The target was an OmpA family protein from Rhodanobacteraceae.

Target sequence: MKLRWTKNSMLTGLILGLMACASSQTAFSTDFSIDAVFFNDGVPAKGGTLDASLVGSNESLQVLKNDADAIKSLKPPHRVKIVGHTDSKECSGKACEALSLRRAELVFNWMVANGVPTSMLLPPEGHGSHEPVASNDIPKGRARNRYVEFQVVPSTPQL

Starting nanobody, numbered sequentially along the chain: QVQLQESGGGLVQPGGSLRLSCAASGDIYSILEMGWYRQAPGHQRELVAVKTKHRGPEYTESVKGRFTISRDNARKMVYLQMNSLKPEDTAVYYCNAEVLVRRSGRLVSEDYWGQGTQVTVSS

Predicted structure:
């Protein structure tokens, strides 16, 4: 059972009716996302494997297969940087940099093994716990912060 | 902006079926979780079903075996197939999505809600 009581307090989201015109434009867009994947607490250790480290390994590997297809469809000069992250409690200091880099390296190696040309990829990076997407104070937020993302370079300008 | 739009609610007899749909749109990096909540008059909003991209679906006990959640990740859609409907299923059903969005070059997790769609089960 999830205890996301904050979802109920967000009832002000009833503004969807006012935004209907904007959503009609985006309703015609194709989904092309290069989706993040998420990791279990404190893994991988040195020598650990990707499938043992991913949350929902079978489903996450399918996400990565879709991601690989999306990367292969990119046109020059675009390339993809694979960036790993940690939460702030599974590690500290340089250990977070190392853990986040191991996560990115496992995904990088998997992408190459699954047909992504190395020319489409930049060197993987580990950014430690410096870029949380959610609160590190609660378990669900920490789970969201244990991730690998894909950054398309040069980036598409925000509209 | 990120927006959720629901459809598929209505009036149905006991034992009947409905299929709810929810479309997410806007500048979304990744959809982490989509699901359905419901609220009957005089009650708090409760979880019905939720699906993450990375795990199998979860359901509240009272709907297991009767409701099925599914996602179309390419279309950013979530569906709730509701079979064997009972009067106790009468409620406003809300779509919810937890998404990653890029703000000033960084990813942030944000929650969004639809306006709700009425489901009424009566004889």
């Amino acid at each position: 059972m999830k205890l996301r009581w904050t979802k109920n307090s967000m009832l002000t989201g009833l503004i969807l009716g006012l935004m209907a015109c904007a959503s009609s434009q985006t309703a015609f867009s194709t989904d092309f996302s290069i989706d993040a994947v998420f990791f279990n607490d404190g893994v991988p250790a040195k020598g650990g494997t990707l499938d043992a480290s991913l949350v929902g390994s079978n489903e996450s590997l399918q996400v990565l297969k879709n991601d690989a297809d999306a990367i292969k469809s990119l046109k020059p000069p675009h390339r993809v940087k694979i960036v790993g992250h940690t939460d702030s409690k599974e590690c500290s200091g340089k250990a977070c940099e190392a853990l986040s880099l191991r996560r990115a390296e496992l995904v990088f190696n998997w992408m190459v093994a699954n047909g992504v040309p190395t020319s489409m990829l930049l060197p993987p990076e580990g950014h430690g716990s410096h870029e949380p997407v959610a609160s590190n104070d609660i378990p669900k937020g920490r789970a969201r912060n244990r991730y690998v993302e894909f950054q398309v370079v040069p980036s598409t300008p925000q509209l | 902006q990120v927006q959720l739009q629901e459809s598929g609610g209505g009036l149905v007899q006991p034992g009947g079926s409905l299929r709810l749909s929810c479309a997410a749109s806007g500048d979304i990096y990744s959809i982490l979780e989509m699901g359905w909540y419901r609220q009957a008059p005089g009650h708090q909003r409760e979880l019905v079903a939720v699906k993450t991209k990375h795990r199998g679906p979860e359901y509240t006990e009272s709907v297991k075996g009767r409701f099925t959640i599914s996602r179309d990740n390419a279309r950013k859609m979530v569906y709730l197939q509701m079979n064997s409907l009972k009067p106790e299923d009468t409620a406003v059903y809300y779509c919810n999505a937890e998404v990653l969005v890029r703000r000033s070059g960084r990813l942030v997790s944000e929650d969004y809600w639809g306006q709700g769609t009425q489901v009424t089960v009566s004889s």

All structures and binding effects described here came from computation, and none was measured.

L32G+R102K was predicted to weaken binding, so the starting nanobody remained the working design. The binder's Leu32, in CDR1, had rested against target Phe38 and Arg144, while its Arg102, in CDR3, had formed a salt bridge with target Glu149. Glycine removed a hydrophobic side chain, whereas lysine kept the positive charge. The mutant could not be placed reliably on the target, and the two effects could not be separated.

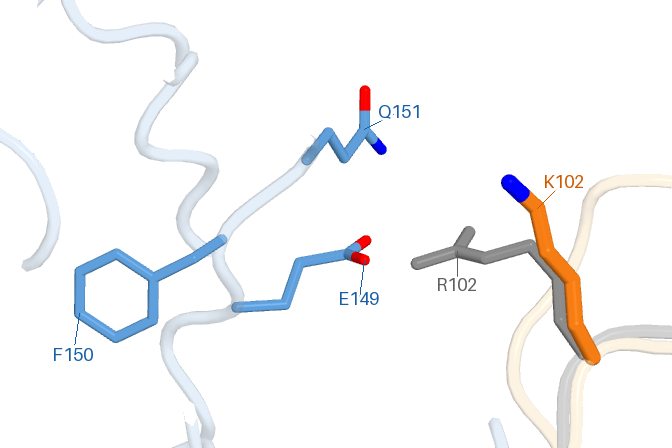
R102K near target Glu149, Phe150 and Gln151, overlaid on the earlier pose, with the old side chain gray, the new one orange and target residues blue. These views use one predicted model apiece and draw its polar contacts as dashes; the text counts only contacts that most of the models share.

Y29F+K53N ranked lower and was dropped. In CDR1, binder Tyr29 had lain against target Glu149 and hydrogen-bonded to the backbone of Phe150. In CDR2, Lys53 had paired with target Asp35 and touched Val63. Losing the hydroxyl or the charge might have mattered, but no dependable pose emerged to settle the question.

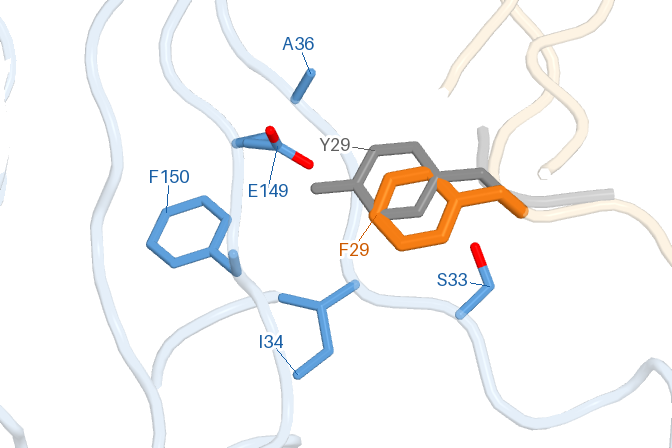
Y29F beside target Ser33, Ile34, Ala36, Glu149 and Phe150.

S109V improved predicted binding and became the working design. Binder Ser109, in CDR3, had made a backbone-to-backbone hydrogen bond with target Val133. Valine kept that bond and added packing against Val133, Ala134 and Arg144, probably because its branched, nonpolar side chain covered this patch better. The binder also shifted, and its Ser30 lost a hydrogen bond to target Asp35.

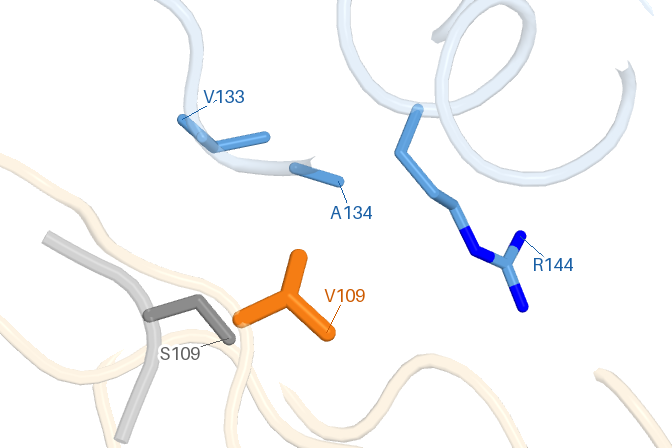
S109V with target Val133, Ala134 and Arg144.

L100R+R103G was expected to hurt badly and was not kept. Of these CDR3 residues, Leu100 had packed against target Val133, and Arg103 had made no lasting contact. The mutant had no trustworthy pose. A charge against a hydrophobic residue was one plausible cause, although glycine could also have loosened the loop.

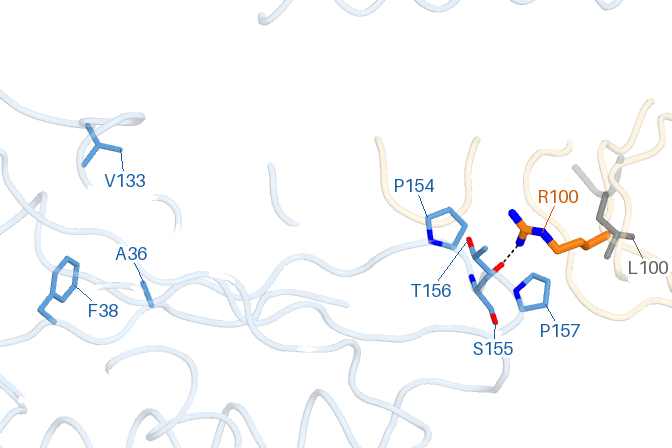
L100R among target Ala36, Phe38, Val133 and residues Pro154 to Pro157.

L32F+S104P also ranked far lower, leaving the working design unchanged. Phenylalanine put a bulkier ring where binder Leu32 had met target Phe38 and Arg144. Ser104 had no stable hold on the target, but proline could have constrained the CDR3 backbone. With the binder's placement uncertain, neither explanation could be singled out.

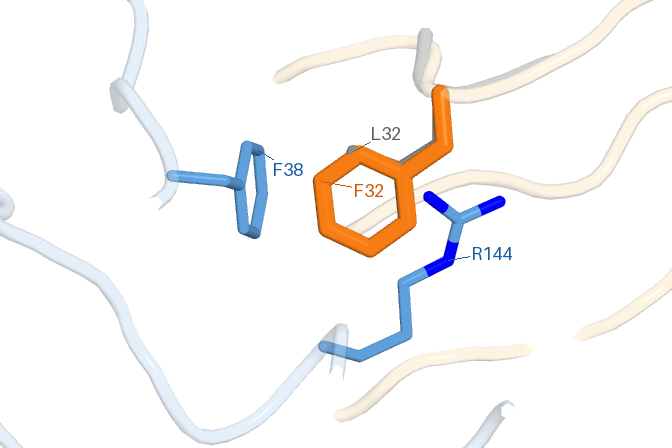
L32F overlaid on the earlier pose, next to target Phe38 and Arg144.

With L100V alone, predicted binding was greatly reduced, and the mutation was discarded. No convincing pose was found, even though valine is hydrophobic like leucine. Being shorter and branched closer to the backbone, it may have failed to reach target Val133 or altered the shape of CDR3. Hydrophobicity alone was evidently not enough at this position.

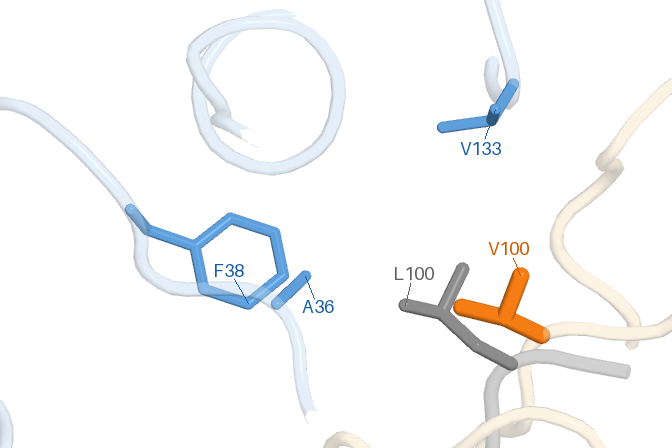
L100V near target Ala36, Phe38 and Val133.

L32Y+K53Y was predicted to weaken binding sharply and was set aside. Aromatic rings replaced both binder Leu32, which had contacted target Phe38 and Arg144, and binder Lys53, which had formed a salt bridge with Asp35 and touched Val63. Crowding was a possible cause, but the model gave no firm arrangement in which to check it.

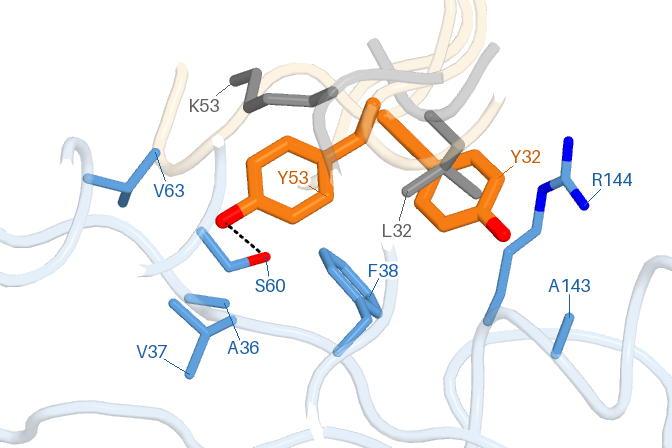
L32Y+K53Y with target Ala36, Val37, Phe38, Ser60, Val63, Ala143 and Arg144.

L32R+L107I ranked far below the working design, which stayed in place. Arginine at binder position 32 may have been repelled by target Arg144. Isoleucine changed the branching of Leu107, a CDR3 residue that had packed against target Tyr147 and Glu149. Again the pose was unresolved. Each replacement of Leu32 had fared poorly, though always alongside another mutation.

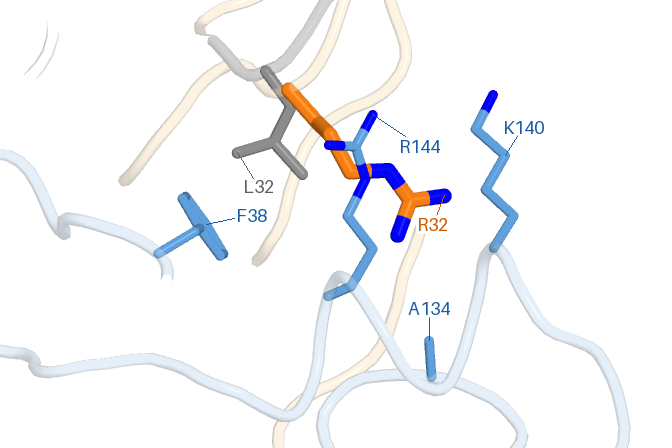
L32R overlaid on the earlier pose, near target Phe38, Ala134, Lys140 and Arg144.

Y29R+H54F was expected to help and became the working design. By then, binder Tyr29 had been hydrogen-bonding to the backbone of target Ile34 and Phe150 and packing on Ala36. In the shifted pose, Arg29 only grazed target Phe32 and Asp35. In CDR2, His54 had contacted target Phe38, whereas Phe54 also reached Val55 and Ser60. The broader nonpolar packing seemed the likelier source of the gain, although this pair alone could not establish that.

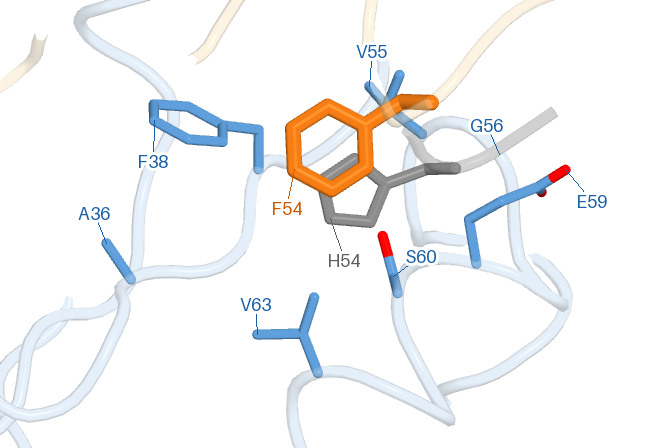
H54F with target Ala36, Phe38, Val55, Gly56, Glu59, Ser60 and Val63.

T52S+R55E ranked higher and was carried forward. Neither threonine nor serine at binder position 52 held a steady contact, and Glu55 gave up the packing of Arg55 against target Val55, so these CDR2 contacts did not explain the gain.

The binder did move, however. In CDR1, the backbone of Ile28 gained a hydrogen bond to target Ser33, Arg29 made a backbone-to-backbone bond with Ala36, and Ser30 met Phe38. Meanwhile, binder Phe54 left target Ser60, and Val109 lost its backbone bond to Val133 and its packing on Arg144.

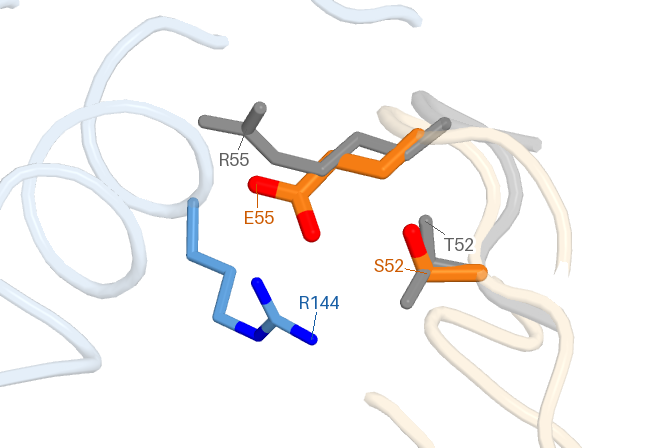
T52S+R55E with target Arg144, the old binder overlaid on the new pose.

V50D left predicted binding essentially unchanged and was not adopted. Binder Val50, in CDR2, had only brushed target Arg4, and aspartate formed no lasting contact despite its complementary charge. The pose shifted and binder Glu58 met target Lys2, with no evident benefit.

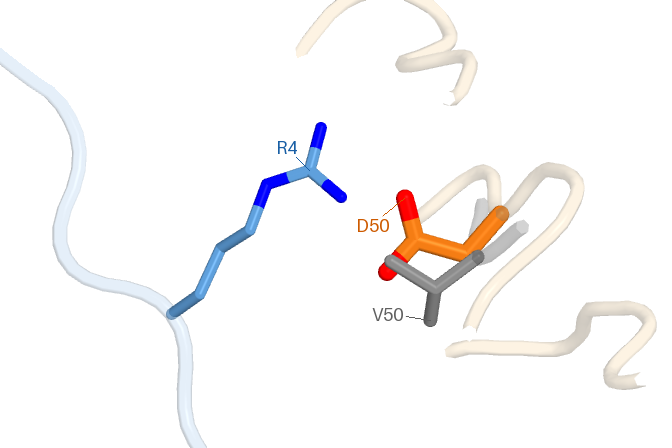
V50D and target Arg4.

S30N+K53I was predicted to strengthen binding and became the working design. Binder Ser30 had touched target Phe38, whereas Asn30 lay against Asp35 and Ala36 and hydrogen-bonded to the Ala36 backbone. Lys53 had already lost its salt bridge and was packing on target Phe38, a contact that Ile53 retained. An amide suited the exposed backbone and a hydrocarbon suited the ring, so either mutation could have contributed.

As the pose adjusted, binder Glu98 gained packing on target Arg144. Binder Arg29 lost its backbone bond to Ala36, and Asn73 its hydrogen bond to target Glu59.

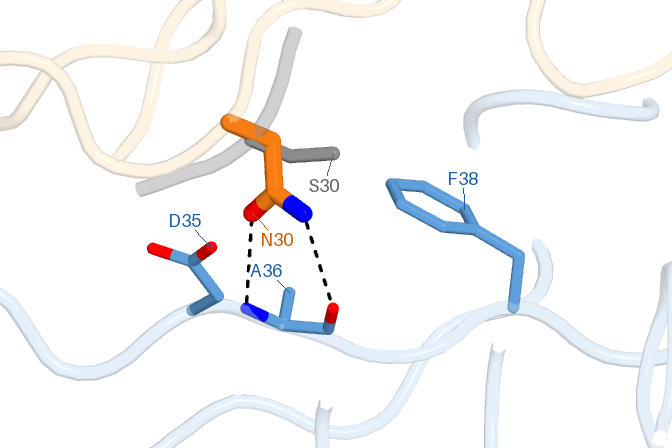
S30N beside target Asp35, Ala36 and Phe38.

F54H, a return to the original residue, ranked far lower, so phenylalanine stayed. Binder Phe54 had come to span target Phe38, Val55, Ala143 and Arg144, but histidine reached only Phe38 and Val55. The binder shifted, losing the packing of Glu98 on target Arg144 and a salt bridge from Asp111 to target Lys7. This single mutation showed that position 54 mattered, probably because the larger, less polar ring filled the site better.

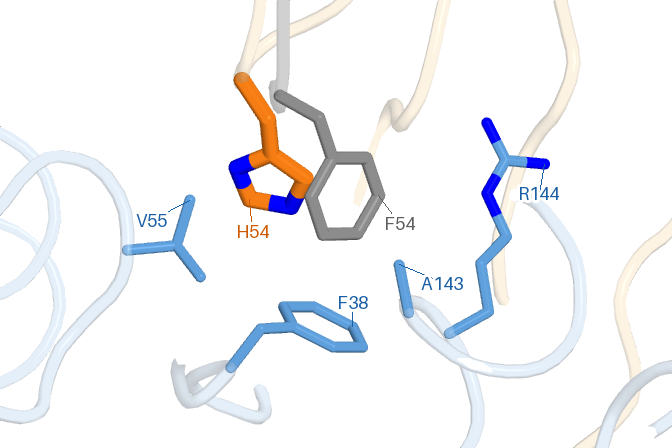
F54H with target Phe38, Val55, Ala143 and Arg144.

Predicted binding fell steeply with S52R+L100F, and the pair was rejected. Binder Ser52 had been free of steady contacts, whereas Arg52 brought a positive charge close to target Lys140. Phe100 kept leucine's contact with target Val133 and added Ala36 and Phe38. In the altered pose, however, binder Phe54 left Phe38, Ala143 and Arg144 for Gly56 and Glu59. Charge repulsion, displacement of Phe54 or both may have outweighed the added packing.

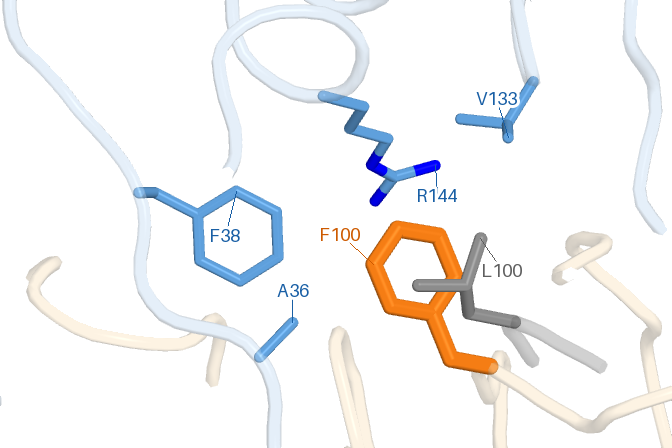
L100F among target Ala36, Phe38, Val133 and Arg144.

R102E+D111T improved predicted binding and was kept. Binder Arg102 had formed a salt bridge with target Glu149 and a hydrogen bond to the Phe150 backbone, while Asp111, also in CDR3, had packed and paired with target Lys7. Neither new residue made a lasting contact, so the local changes did not account for the result.

A shift in pose may have helped, since binder Val109 gained packing on target Ala134 and Arg144. At the same time, binder Ile28 lost its bond to target Ser33, and Glu98 its packing on Arg144.

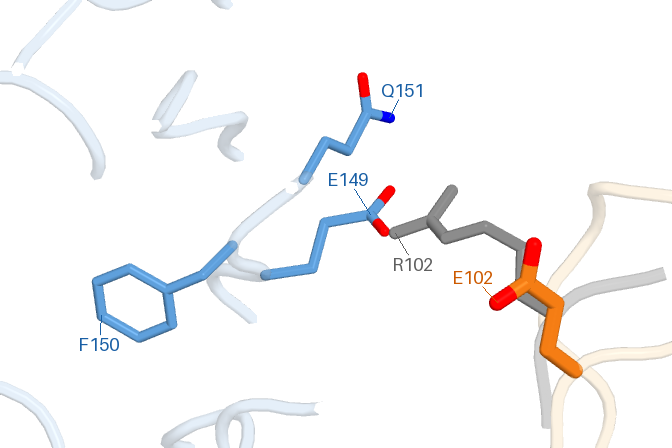
R102E near target Glu149, Phe150 and Gln151.

This was the best design overall, carrying Y29R+S30N+T52S+K53I+H54F+R55E+R102E+S109V+D111T. It ranked far higher than the starting nanobody, and its interface was predicted with confidence.

Final sequence: QVQLQESGGGLVQPGGSLRLSCAASGDIRNILEMGWYRQAPGHQRELVAVKSIFEGPEYTESVKGRFTISRDNARKMVYLQMNSLKPEDTAVYYCNAEVLVERSGRLVVETYWGQGTQVTVSS

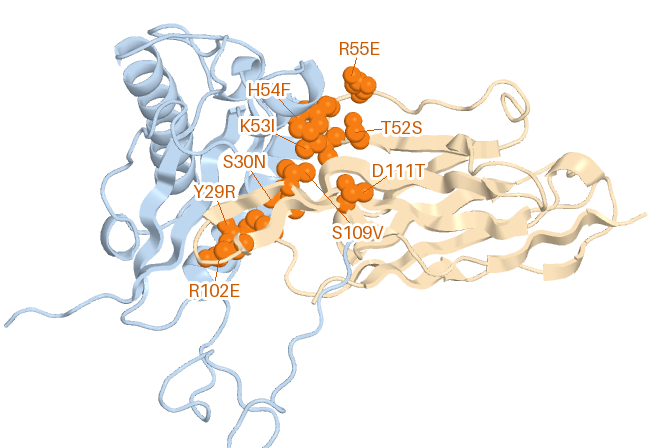
The whole final complex, with the target pale blue, the binder pale orange and side chains that differ from the start shown as orange spheres.

The predictions favored a binder that covered target Phe38 with nonpolar side chains: leucine at 32, isoleucine at 53 and phenylalanine at 54, whose ring also reached Val55, Ala143 and Arg144. Around target Val133, they favored leucine at 100 and valine at 109, the latter combining a backbone hydrogen bond with side-chain packing. Single mutations directly supported the choices at 54, 100 and 109.

Polar contacts completed the modelled interface. Binder Glu33 paired with target Lys140 and Arg144, and Glu98 with Arg144, suggesting that this helical patch suited acidic partners. Binder Asn30 hydrogen-bonded to the backbone of target Ala36, while Arg29 lay against Ser33 and Asp35, and Leu107 against Glu149. The salt bridges from binder positions 53, 102 and 111 appeared dispensable.

The clearest substitutions to avoid were histidine at 54 and valine at 100. On the weaker evidence of paired mutations, the predictions also disfavored replacing Leu32, putting arginine or phenylalanine at 100, and bringing positive charge near target Lys140 and Arg144.